# A minibinder against ribosomal protein uS5

The binder covered an exposed strand of the small ribosomal subunit protein uS5, where hydrophobic side chains lay among charged ones, along with neighboring loops and helices.

Target sequence: MQPRRGPHQHQGDRGQRRSEFDQKVLDIRRTARVVAGGRRFSFRATVVVGDRNGRVGLGIGKGVSVAEAVEKGAFQAKKEVFSFPLNEARTVVHETEAKFAAARVVLKPAREGRGLIAGGPVRVIADLGGIRNLTAKILGRTPNKLNNAKATIEALKQLRKKEPRAVPQGK

Starting binder, 77 residues: DDEEFLEAIVALARSYDDPLSAFDFAANQLRNAVEDGEDDDFLERLFFEFKKILAERSGNPEAYERRADRLYDILNQ

Co-folded model of the target and the binder:
Amino acid sequence: MQPRRGPHQHQGDRGQRRSEFDQKVLDIRRTARVVAGGRRFSFRATVVVGDRNGRVGLGIGKGVSVAEAVEKGAFQAKKEVFSFPLNEARTVVHETEAKFAAARVVLKPAREGRGLIAGGPVRVIADLGGIRNLTAKILGRTPNKLNNAKATIEALKQLRKKEPRAVPQGK
Amino acid sequence: DDEEFLEAIVALARSYDDPLSAFDFAANQLRNAVEDGEDDDFLERLFFEFKKILAERSGNPEAYERRADRLYDILNQ
């Protein structure tokens, strides 16, 4: 359910509506801190959002409940949304590789019909970004989902990132 | 509380239709719970709920059994 505001929501060419994003939670964790007289718990959520059409974002949220952490994570992820090019086969336009900390990820184009051959966080991010065909490998030996997700985001950002597909000028 | 947290984790796992994604999330969350020192009742209940989800998602009994065994290994490490 998306909150609706606003009066000037008619359609800036620049604005994509955030309500167009699906989301998935990659990780939820309960954290503790010591305060005077006891322990308090908070929650951390790692959230991916995407429009299934070449836009995806990653965010982290903290809150006093799982729901709040997820909501904040989704809000942050929507602020971090970026576009990447997809070709007609709904795959990445060329091979890329990126790393973040000990995580390393390689994304390779795949022919239409091959599906998402990808591990964990890569598969979730790719799906939300609208990638239907991909061969990906997680080369780093870390099980850290956040770092693998960040490496995936960096690999997507390396795709040739020109967005001439806004409404063509002169039309 | 523990019940609200467990129910939230289970609901998030159910948001994945794909068996590989559901398993990856479940394994990650069970490992988090073990590492964070959750009590035996929490761990056993989480394990049971994850096995139910994997059973619902698996079209291949051998894949289900392998994944369930991996969850069991996480629980008993």
């Amino acid at each position: 359910m998306q909150p609706r505001r606003g009066p000037h929501q008619h359609q800036g060419d620049r604005g994509q509506r955030r309500s167009e994003f699906d989301q998935k939670v990659l990780d939820i964790r309960r954290t503790a801190r010591v305060v005077a007289g006891g322990r308090r718990f908070s929650f951390r959520a790692t959230v991916v959002v995407g429009d299934r059409n070449g836009r995806v974002g990653l965010g982290i949220g903290k809150g006093v409940s799982v729901a709040e952490a997820v909501e904040k994570g989704a809000f942050q992820a929507k602020k971090e949304v970026f576009s990447f090019p997809l070709n007609e086969a709904r795959t990445v336009v060329h091979e890329t590789e990126a790393k973040f900390a000990a995580a390393r990820v390689v994304l390779k184009p795949a022919r239409e019909g091959r599906g998402l051959i990808a591990g964990g966080p890569v598969r979730v991010i790719a799906d939300l970004g609208g990638i239907r065909n991909l061969t990906a490998k997680i080369l780093g030996r870390t099980p850290n989902k956040l770092n693998n997700a960040k490496a995936t985001i960096e690999a997507l950002k390396q795709l040739r990132k020109k967005e001439p597909r806004a409404v063509p000028q002169g039309k | 509380d523990d019940e609200e947290f467990l129910e939230a984790i289970v609901a998030l796992a159910r948001s994945y239709d794909d068996p590989l994604s559901a398993f990856d999330f479940a394994a990650n969350q069970l490992r988090n719970a073990v590492e964070d020192g959750e009590d035996d009742d929490f761990l056993e209940r989480l394990f049971f709920e994850f096995k139910k989800i994997l059973a619902e998602r698996s079209g291949n009994p051998e894949a289900y059994e392998r994944r369930a065994d991996r969850l069991y290994d996480i629980l008993n490490q």

Binder helix 1 lay against target V25, I28, F43 and V66. Helix 2 ran from target R123 along the strand to R29 and R30. All structures and binding effects described here were computed, and none was tested by experiment.

## The helices facing the strand

The first mutant changed A to L at position 8, S to E at position 15 and S to W at position 21, and was predicted to bind more weakly than the start. Binder L8 still touched target V66, but E15 lost the backbone hydrogen bond to target K24. W21 exchanged a hydrogen bond with target R123 for packing against L26, G120 and V124, which may not have repaid the polar losses.

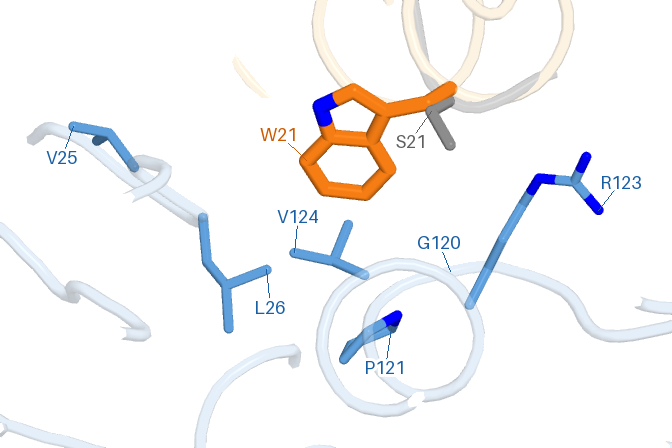
S to W at position 21, with the old side chain gray, the new one orange, and target residues including L26, G120, R123 and V124 blue. In every panel, a dashed line is a polar contact in that particular model; some don't hold up in repeat predictions, and the text doesn't count them.

Changing F to Y at position 25 and E to D at positions 35 and 38 was expected to reduce affinity sharply. Originally, binder F25 lay against target L26, while the glutamates paired with target R29 and R30. Shorter acids might reach those arginines poorly, but the mutant could not be placed reliably.

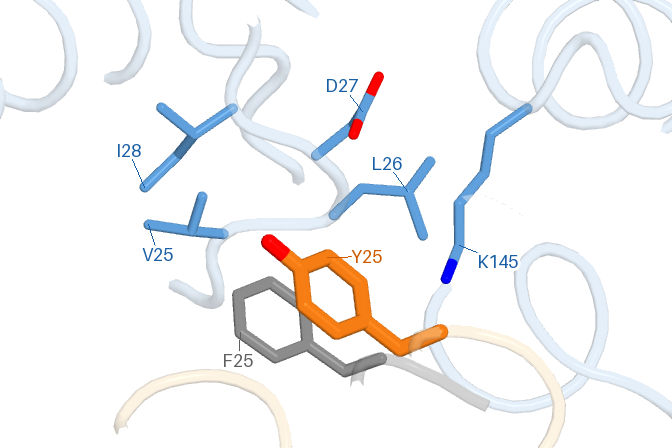
F to Y at position 25, near target V25, L26, D27 and I28.

D to Y at position 2, S to T at position 21 and N to Q at position 32 were together predicted to destabilize the complex severely. The original residues had made polar contacts with target R30, R123 and D27, respectively. No dependable binding geometry emerged to show which change mattered.

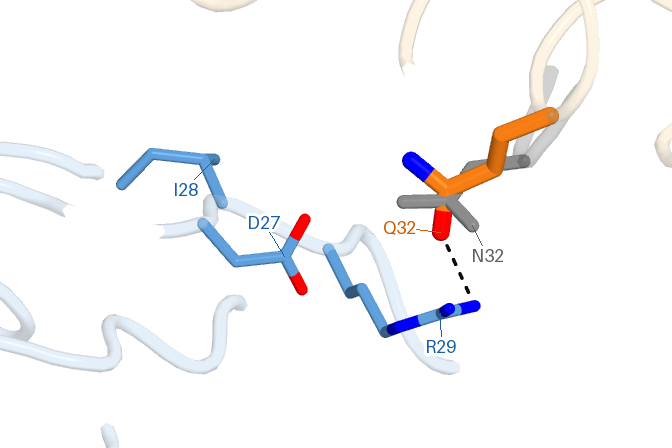
N to Q at position 32, beside target D27, I28 and R29.

## Around target R29 and R30

A mutant with F to T at position 5 and D to E at position 36 was predicted to bind more tightly. In helix 1, the smaller T5 kept contact with target F43 but left R30 and V66. In helix 2, E36 traded a salt bridge with target R29 for packing and backbone hydrogen bonds at R30, while binder N32 gained hydrogen bonds to the strand. These gains may have outweighed the lost links from binder D2 to target R30 and binder D24 to target G120. Both mutations were carried forward.

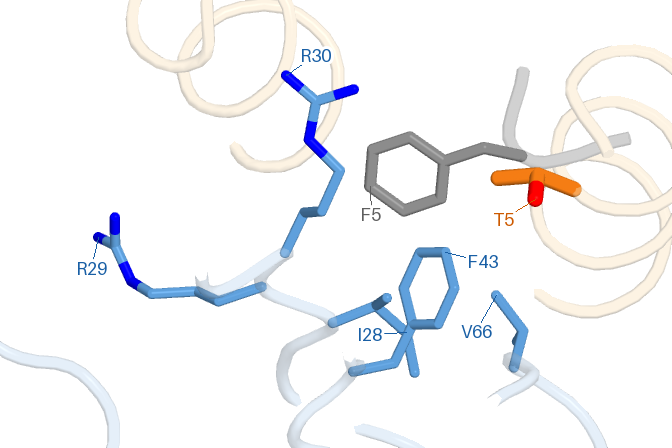
F to T at position 5, among target R30, F43 and V66.

Against this new best design so far, F to M at position 25, Q to E at position 29 and E to R at position 35 were expected to reduce affinity greatly. The mutant's placement was uncertain. Repulsion was a plausible cause, since binder R35 replaced an acid paired with target R29, and binder E29 would lie near target D27.

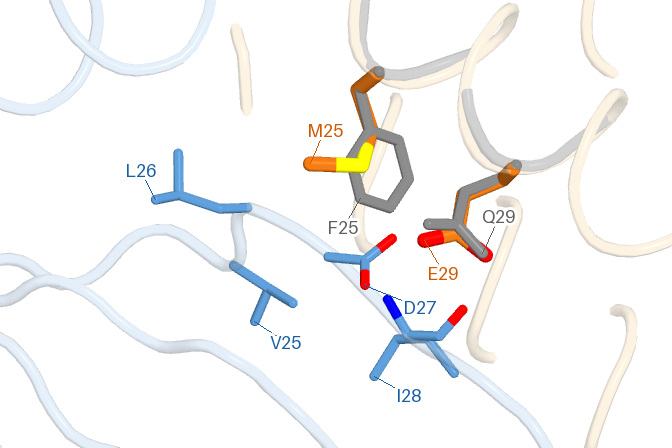
Q to E at position 29 and F to M at position 25, overlaid on the earlier pose beside target V25 through I28.

The combination of L to I at position 20, E to Y at position 38 and E to Q at position 65 was predicted to stabilize the complex. Binder I20 still rested against target R123, and Q65 in helix 4 made no lasting contact. Loop residue Y38 replaced a salt bridge to target R30 with packing, plausibly because an aromatic ring suits arginine's flat charged group. Binder D24 regained its hydrogen bond to target G120, and binder E36 paired with target R29. All three mutations joined the best design so far, their separate effects unresolved.

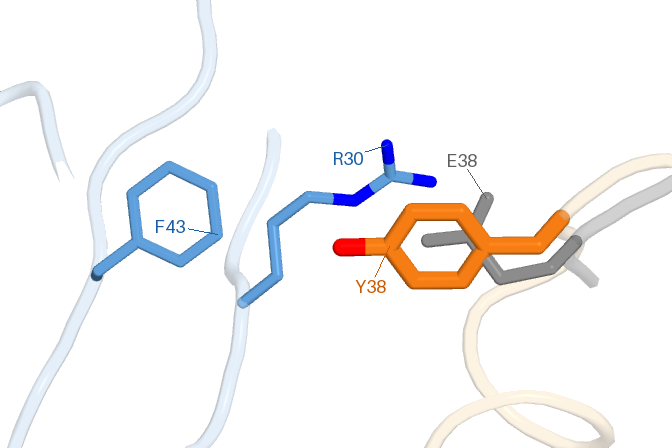
E to Y at position 38, with target R30 and F43.

Weaker binding was predicted for Q to E at position 29, E to Q at position 35 and Y to F at position 38. Binder E29 kept its hold on target I28 but brought a negative charge close to target D27. Neutral Q35 only grazed target R29, while F38 preserved the packing on R30, so the charge changes seemed the likelier cause.

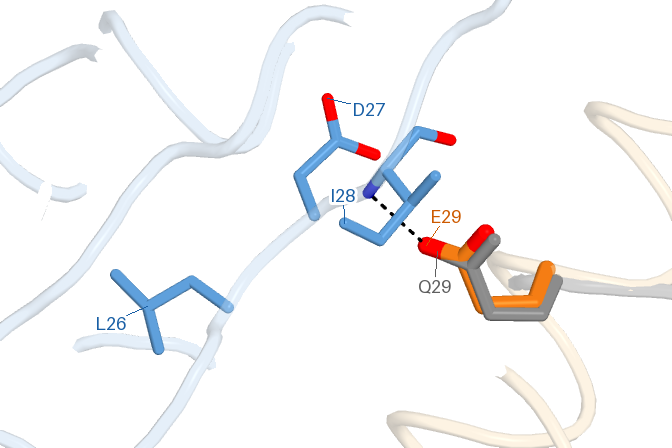
Q to E at position 29, facing target L26, D27 and I28.

## Helix 1 and the loops

Mutating E to V at position 4 and D to F at position 18 was expected to reduce affinity. Binder E4 had only brushed target S65, but loop residue D18 had formed a salt bridge with target R123. Neither replacement engaged the target, and binder E36 also lost its pairing with target R29, suggesting a cost in charge complementarity.

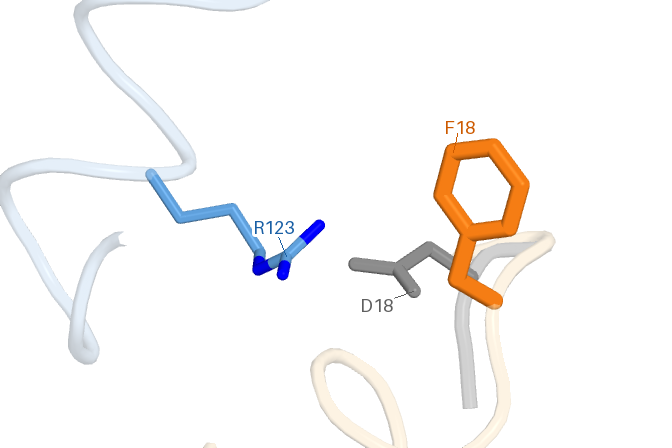
D to F at position 18, with target R123.

E to Q at position 7, A to D at position 8 and D to S at position 39 left predicted affinity about the same and were not kept. Binder D8 touched target V66 as alanine had, and the other two positions made no steady contact before or after.

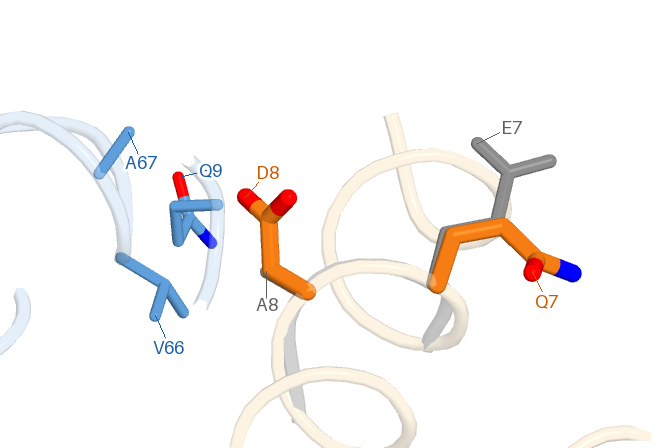
A to D at position 8 and E to Q at position 7, near target Q9, V66 and A67.

## The middle of the strand and the binder's periphery

With T to M at position 5 and Q to N at position 29, the design was predicted to bind far more weakly. Binder M5 touched target V66 as well as F43, but N29 lost the packing and backbone hydrogen bond at target I28. Asparagine carries the same amide as glutamine on a shorter side chain, so reach probably mattered.

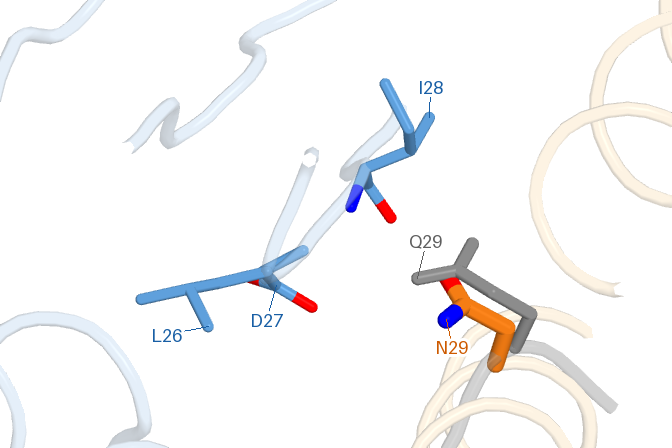
Q to N at position 29, opposite target L26, D27 and I28.

Changing R to E at position 66 and Y to E at position 72 was expected to have little effect on affinity. Neither helix 4 position held a target contact in either design, and the mutations were not retained.

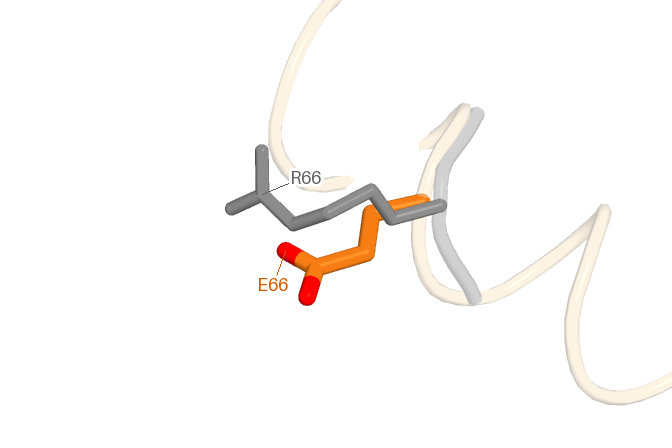
R to E at position 66, with no target residue near enough to draw.

## The two ends of the strand

T to M at position 5, E to D at position 36 and Y to G at position 38 were predicted to destabilize the complex. Binder M5 still met target F43, and D36 kept the salt bridge to target R29. However, positions 36 and 38 both let go of target R30, a likely source of the decline.

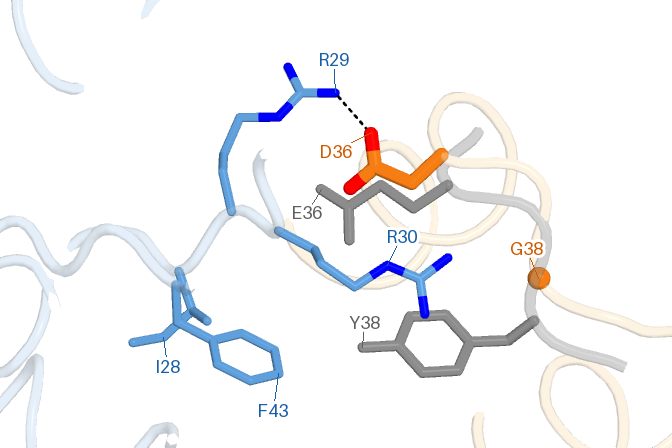
E to D at position 36 and Y to G at position 38, around target R29, R30 and F43.

Reduced affinity was expected from L to G at position 12 with S to W at position 15. Binder W15 maintained the backbone hydrogen bond to target K24, whereas G12 no longer covered target V25 and I28. Glycine may have both exposed this hydrophobic patch and loosened helix 1.

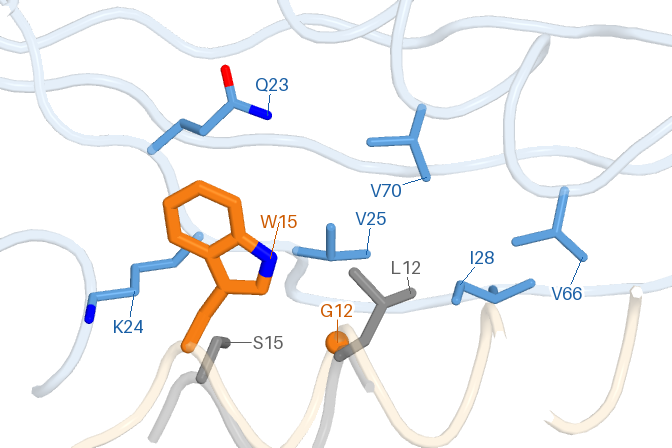
L to G at position 12 and S to W at position 15, with target K24, V25, I28 and V66.

A mutant carrying L to I at position 12 and N to D at position 28 was predicted to bind about as tightly as the best design so far, and was not adopted. Binder I12 preserved the packing on target V25 and I28. Binder D28 stayed against target K145 but lost its hydrogen bond to target D27. Binder Q29 switched its own hydrogen bond from the target's I28 backbone to D27, perhaps compensating.

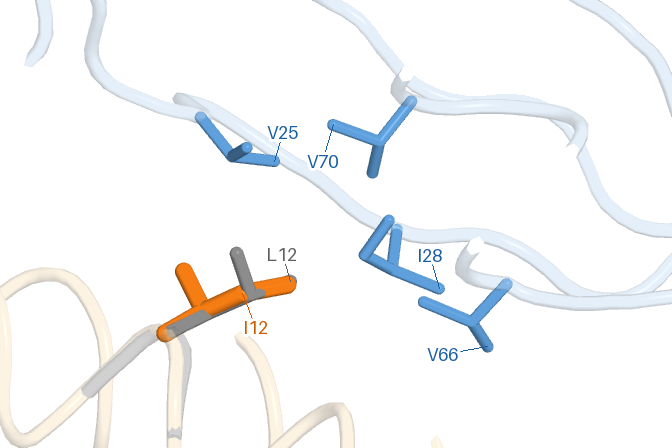
L to I at position 12, among target V25, I28, V66 and V70.

## Around target K24, R123 and V124

Y to W at position 16, S to Q at position 21 and Q to R at position 29 were predicted to destabilize the complex strongly. Binder Y16 had rested against target K24 and V124, and binder Q29 against target I28. The larger replacements may have crowded the interface, though no trustworthy arrangement was available to confirm this.

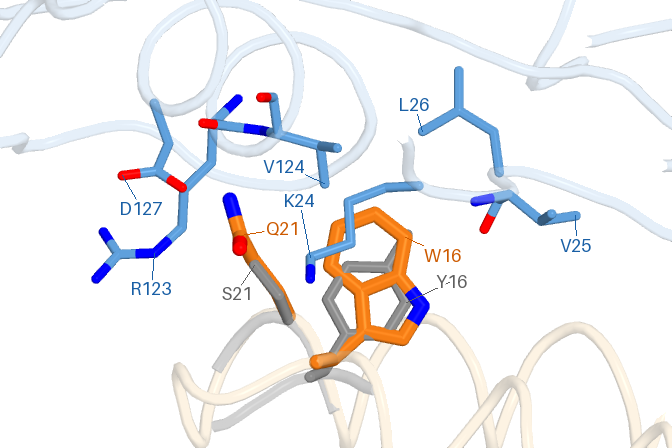
Y to W at position 16 and S to Q at position 21, overlaid on the earlier pose near target K24, R123 and V124.

Much weaker binding was predicted for D to W at position 18, I to D at position 20 and Q to T at position 29. The first two positions lost target R123, and the third lost target I28. The binder also shifted, shedding contacts with target G120 and V124, as might follow from releasing several anchors together.

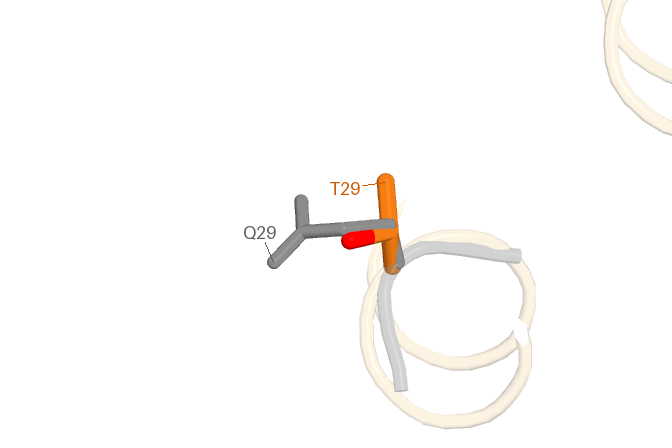
Q to T at position 29, with the old binder laid onto the new pose and no target residue near enough to draw.

Mutating Y to E at position 16, D to E at position 24 and E to G at position 36 was expected to reduce affinity substantially. Binder E16 formed a salt bridge with target K24 but gave up tyrosine's packing and its hydrogen bond to the target's V25 backbone. Binder E24 still reached target G120, while G36 retained only a backbone hydrogen bond to target R30. Binder D17 also paired with target K24 but approached the like-charged D127. The new salt bridges apparently could not offset the losses.

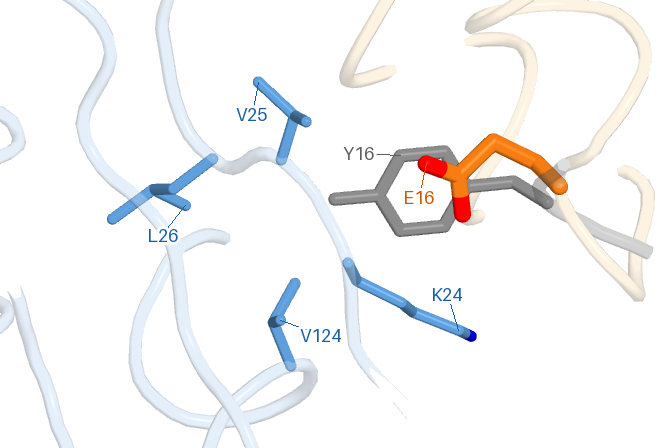
Y to E at position 16, beside target K24, V25, L26 and V124.

## The interface as a whole

The best design overall combined F to T at position 5, L to I at position 20, D to E at position 36, E to Y at position 38 and E to Q at position 65. It was predicted to bind far more tightly than the start, with a confidently modeled interface.

Final sequence: DDEETLEAIVALARSYDDPISAFDFAANQLRNAVEEGYDDDFLERLFFEFKKILAERSGNPEAYQRRADRLYDILNQ

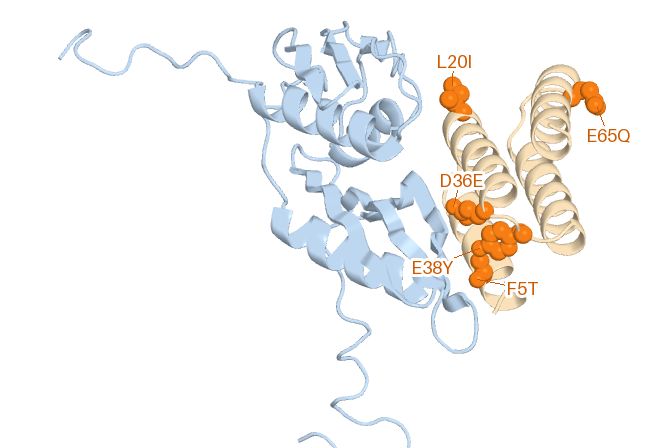
The final complex, with the target pale blue, the binder pale orange and side chains that differ from the start as orange spheres.

Because mutations came in groups, preferences at single positions remained inferences. The predictions favored hydrophobic cover for target V25, L26 and I28, supplied by L or I at binder position 12 and F at 25. They also favored hydrogen bonds along the strand from binder S15, Y16, Q29 and N32. The target's arginines were best served by acids at binder positions 18, 35 and 36, an aliphatic residue at 20 and an aromatic ring at 38. Small residues sufficed at positions 5 and 8.

The predictions disfavored designs that put glycine at contact positions, removed the acids facing target R29 or R123, or replaced binder Y16. The most consistent preference was for glutamine at binder position 29, a neutral amide long enough to reach the strand: every mutant with a shorter or charged residue there was predicted to bind more weakly.